A nanobody against a phage tail protein, one mutation at a time

The target is a phage tail protein, or possibly one domain of it. Such proteins help build the tail a bacteriophage uses to reach its host. The binder is a nanobody, a single antibody domain that makes most of its contacts through three loops, CDR1, CDR2 and CDR3. Residues in both chains are numbered sequentially from the first one shown.

Target sequence: MLTINTNGKVLELKFGLGELNAVDKALGLEIEKINLGEGFEMLVPKLQTANPLALAKIIPALTLNQPGRPKTEDEVLEVLKAVKEQFGSLQAFCDAVLNEMKHHFLTQDLVKDIEVTVPTQTTVQ

Starting nanobody: QVQLVESGGGLVQPGGSLRLSCVASGFTVSTDVMNWFRQAPGKEREFVAGVYGIDGFAYYADSVKGRFTVSRDDAKNTVYLQMNSLKPEDTGVYYCKRWSLSTGESLWGQGTQVTVSS

The predicted pose of the binder on its target:
């Protein structure tokens, strides 16, 4: 599992139907609201580019219904600072999220064709 | 008690290699985030590399990608940093840091000195 910690609150990133529906809404393209799943399919591209504005939407969605979930812009900013400190960069955190998605039923097919490996191109020996 | 002990530092010429060790006691390294940081004289500590999770996912600062490899030996409760193609800019004190995924608490080791000079 992948967790984040800010101000002594431990939040687990979850990939259930509720959380992924929240991702779909938060990242969705506004194309007449006819196309289902458009926001959900943007999850991987937004993580691959480590877009901080997308992360500000993704993190609250993946922590849905948890006590201490970041709700305000300032709270989200503090979470982004914490994950950057813990993982060294927002890109490393996003790579960790992509790696975690391999272990979840609903997201594993989104990342099955993507080599989410260590950032160096070298294999850990 | 809970502690981290780094070792393996030393003096090496540019282009050389060193392997740092971080031996943990009082907790299991595979259940937490284990990072390497470094601090050059007169500078702030900077992130170098880290490893987390049961599958040992590794991640690196851009300045060390392709030269450094972090690894973990769960049987020895030890984290390693293999440093290859060392440069004078890699000089500093290297620290092991544990971040508890369950409590959010951080723990730092004492550090080990790495000096890269001709």

The site brings together three parts of the target: the N-terminal strand around T3 and N5, helical residues from A82 to F87 and A92 to N99, and a C-terminal loop from V116 to V124. It mixes greasy surface (F87, A92, A96) with polar groups (N5, Q86, N99) and acids (E85, D95). In the starting design, CDR2 lies mostly over the helices, while CDR3 reaches the strand and Q86.

Every structure and every change in binding described here was computed, not measured in a laboratory.

Problem: Trial 1 pairs Y59F in CDR2 with G104A in CDR3. Can the binder spare a tyrosine hydroxyl and accept one extra methyl group?

Solution: The pair ranks worse than the starting design, which stays the current lead. Binder Y59 had rested against target F87 and A92, and the backbone of G104 had hydrogen-bonded to N5. The model finds no reliable placement for the double mutant, so the loss can't be assigned to either mutation.

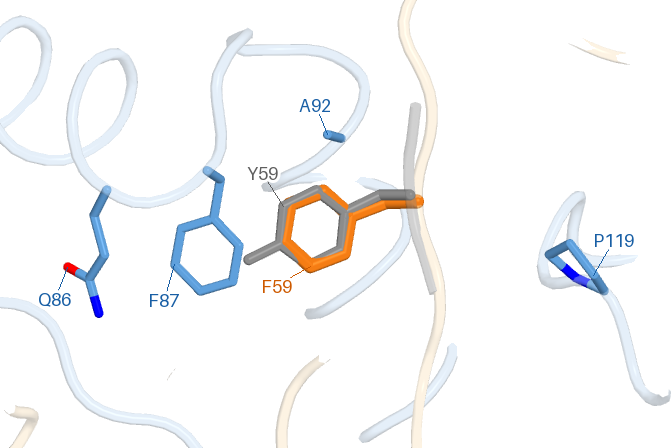
Y59F near target residues Q86, F87, A92 and P119, with the old side chain in gray, the new one in orange and the target in blue. Dashes in these pictures mark polar contacts in a single prediction; the description keeps to bonds found in a majority of the models.

Problem: Trial 2 is Y52L in CDR2. Can a greasy, flexible leucine stand in for an aromatic ring with a hydroxyl?

Solution: Y52L is expected to be a far weaker binder, and the lead is unchanged. Y52 had sat against L2 and A96 of the target. Leucine is also hydrophobic, so the loss may reflect the missing ring or hydroxyl, but without a dependable pose for the mutant the contacts can't settle it.

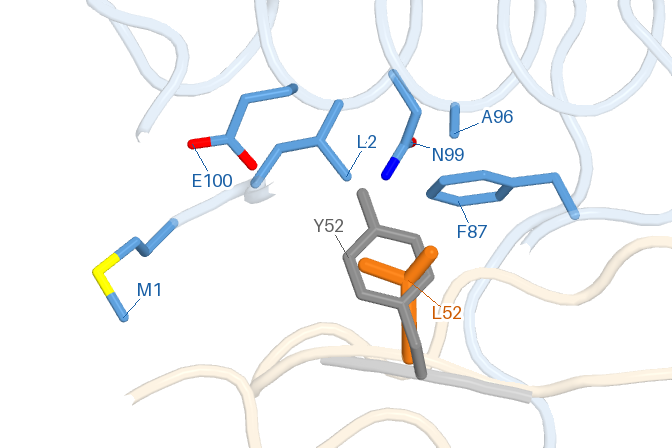
Y52L beside target residues M1, L2, F87, A96, N99 and E100.

Problem: Trial 3 is V33T in CDR1. What does a hydroxyl bring in place of one of valine's methyl groups?

Solution: V33T is predicted to bind far better and becomes the current lead. V33 made only slight contact with target Q86; T33 both hydrogen-bonds to Q86 and rests against it. A likely reason is that threonine suits this polar neighbor while keeping a methyl group for contact. The pose also shifts: K97 now hydrogen-bonds to the backbone of E85, W99 touches E85, and F47 moves from F87 to A92. D55 gives up its hydrogen bonds to N99 and H103.

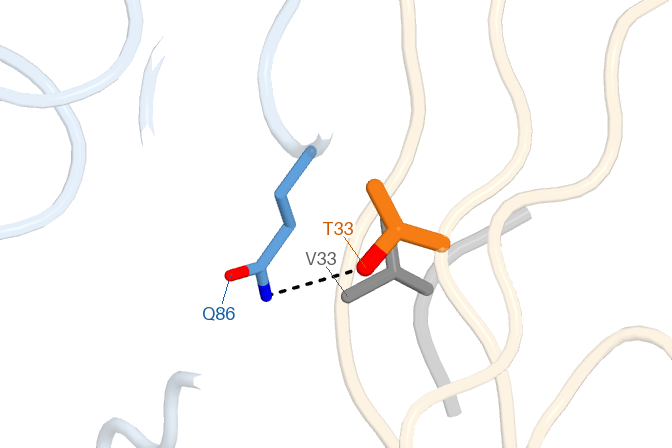
V33T next to target residue Q86.

Problem: Trial 4 is T103D in CDR3. Is a negative charge tolerated at this position?

Solution: It ranks far worse, and the V33T design remains the lead. T103 had only grazed target N5, so little direct contact was at stake. The mutant has no trustworthy pose, and the contacts don't explain the size of the drop.

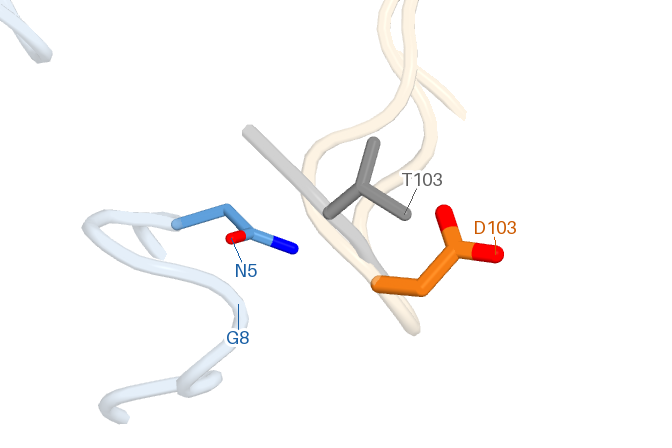
T103D near target residues N5 and G8.

Problem: Trial 5 is S106D, also in CDR3. Can an acid replace a small, neutral serine here?

Solution: S106D is predicted to bind far worse, so the lead stands. S106 had hydrogen-bonded to target E85; D106 instead places a second negative charge close to it. Repulsion between the two is the probable cause. The salt bridge from binder K97 to E85 disappears as well, as do hydrogen bonds from Y52 to the backbone of M1 and T3.

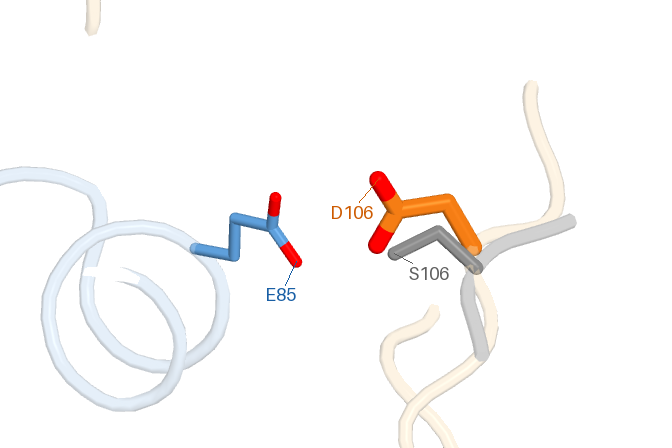
S106D facing target residue E85.

Problem: Trial 6 is G104I in CDR3. Would a bulky hydrophobic side chain find a use where glycine has none?

Solution: The answer is a far worse ranking, and the lead is kept. G104 touches target N5 only lightly in the current lead. Isoleucine adds a great deal of bulk, which may not fit, though the model offers no firm placement to confirm that.

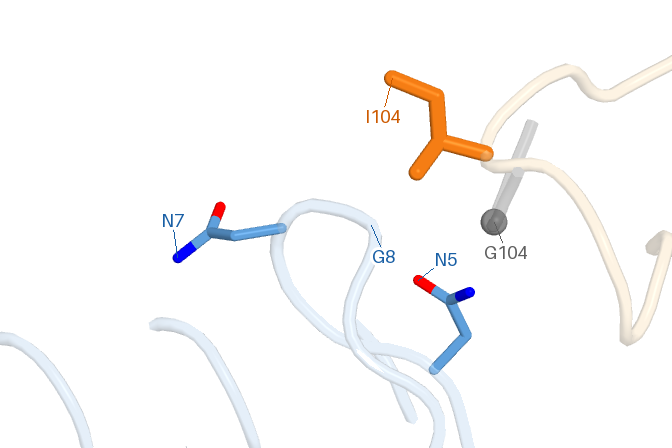
G104I laid onto the earlier design's pose, near target residues N5, N7 and G8.

Problem: Trial 7 combines G56A in CDR2 with E105K in CDR3. Do a methyl group and a reversed charge matter at these two positions?

Solution: The pair ranks better, and both mutations are carried forward in the new lead. Neither residue holds a steady contact with the target before or after the change. The contacts therefore don't explain the gain, nor show which mutation supplies it.

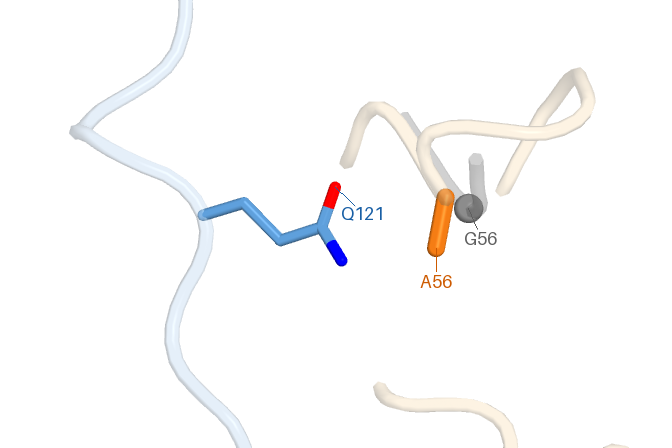
G56A near target residue Q121.

Problem: Trial 8 joins F57N and Y59F, both in CDR2. Can this loop trade one aromatic ring for a polar amide and lose a hydroxyl from another?

Solution: This double mutant is expected to be a far weaker binder, leaving the lead as it was. F57 had rested against target D95, A96 and N99, and Y59 against F87 and A92. Replacing F57 removes a large hydrophobic surface, a plausible cause, but no clear pose emerges and the two mutations can't be separated.

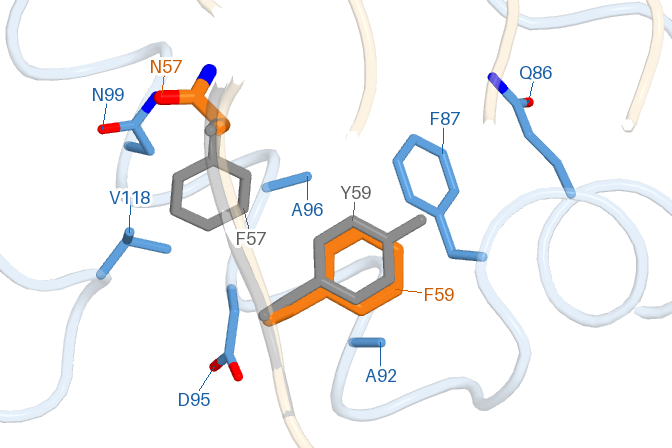
F57N and Y59F laid onto the earlier design's pose, near target residues Q86, F87, A92, D95, A96, N99 and V118.

Problem: Trial 9 is G104E in CDR3. Could a long, charged side chain earn its place by reaching new partners?

Solution: It does reach them, yet it ranks far worse, and the lead holds. E104 lies against target N5 and T6 and hydrogen-bonds to the backbone of N7 and G8. Meanwhile W99 loses its contact with I4 and N5, and Y52 its hydrogen bond to the backbone of M1. The new contacts apparently don't repay the disturbance.

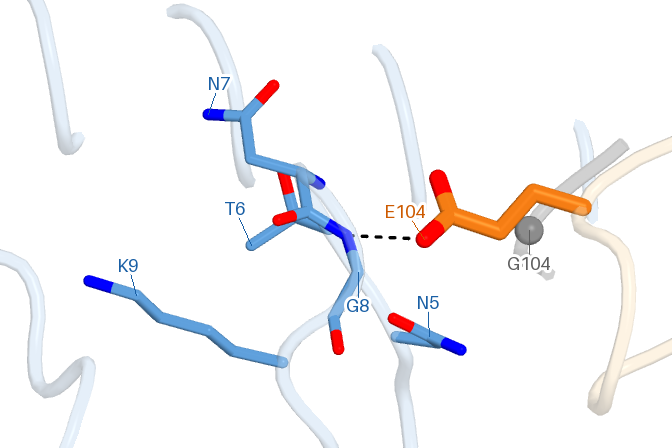
G104E among target residues N5, T6, N7, G8 and K9.

Problem: Trial 10 pairs W99F with L101N, both in CDR3. What follows from a smaller aromatic ring and a polar side chain in place of a greasy one?

Solution: The double mutant is predicted to bind better, and both mutations join the lead. F99 keeps the contacts with target N5, E85 and Q86 and drops only I4. N101 gives up L101's contacts with T3, I4 and V10 but gains a hydrogen bond to Q86, while its backbone still bonds to N5. Y52 also gains a hydrogen bond to T3. The amide's polarity probably suits Q86, though the pair was tested only together.

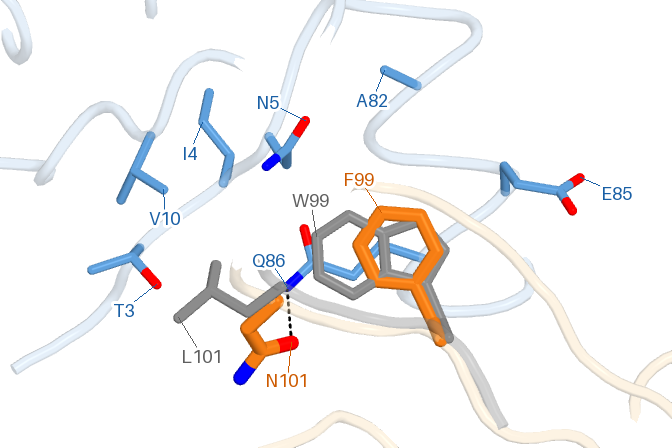
W99F and L101N near target residues T3, I4, N5, V10, A82, E85 and Q86.

Problem: Trial 11 makes F99Y and N101L in CDR3. Does a hydroxyl on the ring help, and can leucine return at 101?

Solution: Together they rank worse, so F99 and N101 stay in the lead. Y99 still touches target E85 and Q86 but no longer N5. L101 regains T3 and I4 and keeps its backbone bond to N5, at the cost of the hydrogen bond to Q86. Y52's hydrogen bond to T3 goes too. Lost polar contacts may explain the result, without showing which mutation matters more.

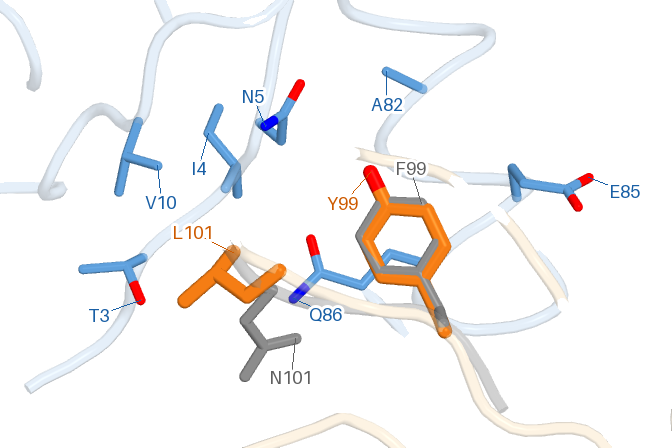
N101L and F99Y near target residues T3, I4, N5, V10, A82, E85 and Q86.

Problem: Trial 12 combines T33I in CDR1 with N101L in CDR3. Can two greasy side chains replace two polar ones?

Solution: The prediction is far weaker binding, and the lead is retained. I33 still rests against target Q86 and F87, and L101 gains I4, but both hydrogen bonds to Q86 are gone. Leaving that polar side chain without these partners is a reasonable explanation. The pose shifts as well, and the backbone of S102 loses its bond to N5.

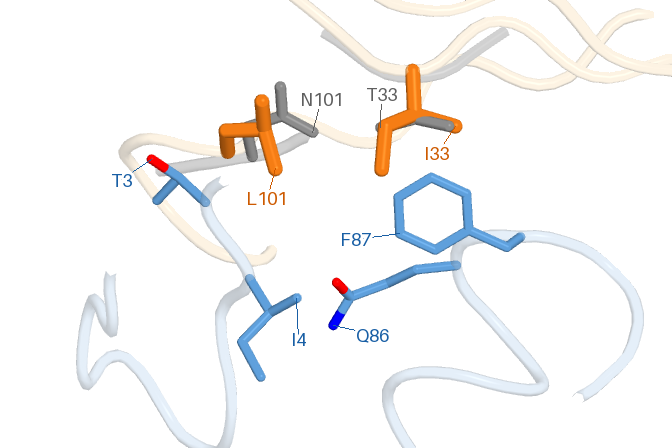
N101L and T33I near target residues T3, I4, Q86 and F87.

Problem: Trial 13 places F57Q in CDR2 alongside F99T in CDR3. Can polar side chains do the work of two aromatic rings?

Solution: The lead survives, because this pair ranks far worse. Q57 hydrogen-bonds to target N99 and to the backbone of D95, but loses F57's contact with A96 and V116. T99 has no lasting contact where F99 had met N5, E85 and Q86. The shared theme is lost aromatic surface, although the pose moves and the two effects remain entangled.

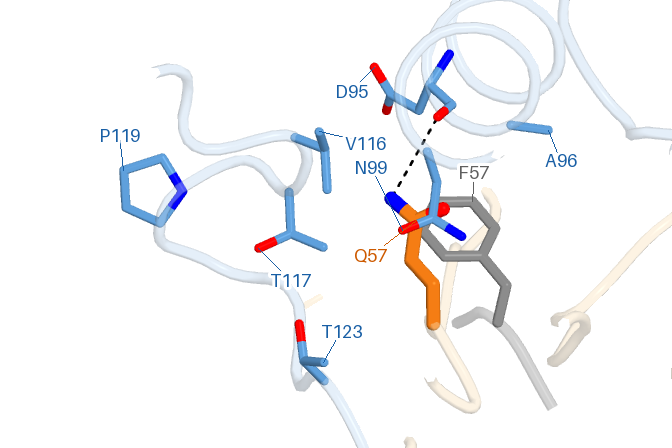
F57Q near target residues D95, A96, N99, V116, T117, P119 and T123.

Problem: Trial 14 is G104R in CDR3. Does a long, positively charged side chain fare well at this glycine?

Solution: G104R is expected to be a far weaker binder, and the lead doesn't change. R104 gains contact with target N5, and D55 recovers hydrogen bonds to N99 and H103. Against that, T33 loses F87, F47 loses A92 and Y52 loses its hydrogen bond to T3. The large side chain may displace better-placed neighbors.

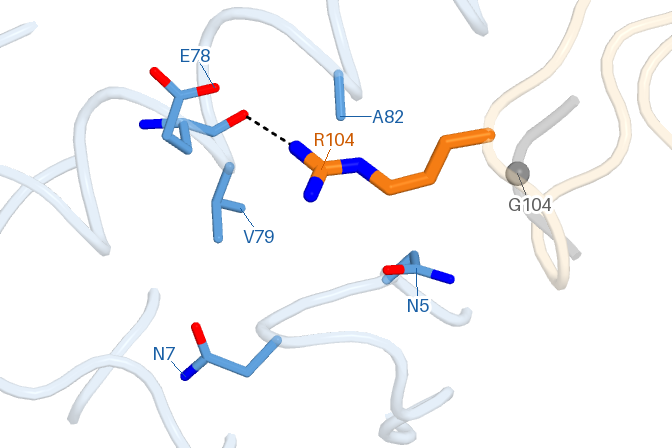
G104R near target residues N5, N7, E78, V79 and A82.

Problem: Trial 15 pairs T33S in CDR1 with Y52L in CDR2. Is a hydroxyl without threonine's methyl enough at 33, and can leucine serve at 52 in this context?

Solution: This design, too, is predicted to bind far worse than the lead. S33 only brushes target Q86, without the hydrogen bond T33 made. L52 keeps contact with L2 and F87 but loses Y52's hydrogen bonds to T3 and to the backbone of M1 and T3. Lost hydrogen bonding is the likely reason, with the blame shared between the two.

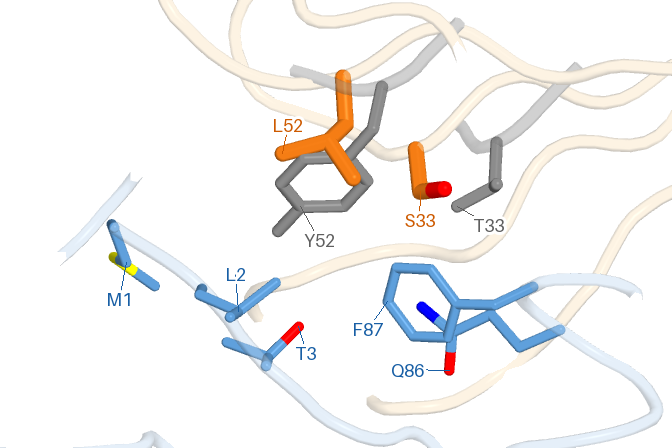
Y52L and T33S near target residues M1, L2, T3, Q86 and F87.

The best design overall is therefore the lead from trial 10, carrying V33T/G56A/W99F/L101N/E105K. It ranks far better than the starting nanobody, and its interface is modelled with confidence.

Final nanobody: QVQLVESGGGLVQPGGSLRLSCVASGFTVSTDTMNWFRQAPGKEREFVAGVYGIDAFAYYADSVKGRFTVSRDDAKNTVYLQMNSLKPEDTGVYYCKRFSNSTGKSLWGQGTQVTVSS

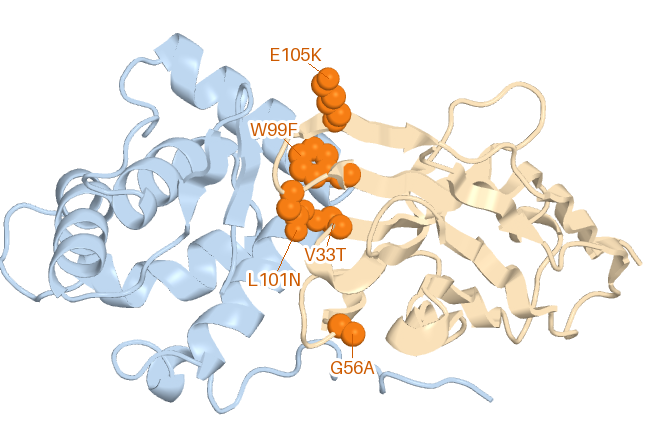
The whole final complex, with the target in pale blue, the binder in pale orange and the side chains that differ from the start as orange spheres.

What does this target want from a binder? The predictions favor a small side chain at 33 that offers both a hydroxyl and a methyl group to target Q86. Threonine clearly beats valine there; serine and isoleucine also fell short, but only in pairs. At 52 they favor tyrosine, which bonds to the N-terminal strand, and leucine failed both alone and in a pair.

Aromatic residues look best at 57 and 59 over the helices, and at 99 near N5, E85 and Q86. Those positions were changed only in combinations, so the evidence is softer. The same caution applies to asparagine at 101, whose hydrogen bond to Q86 appears in the best design.

Around E85, the predictions favor the positive charge of K97 and the neutral S106, and warn against an acid at 106. An acid at 103 also did badly, for reasons the contacts leave open. Glycine is the safest choice at 104: isoleucine, glutamate and arginine each ranked far worse alone, and alanine did worse in a pair. Finally, more contacts don't guarantee a better binder. Glutamate and arginine at 104 both gained some, and both were still predicted to lose.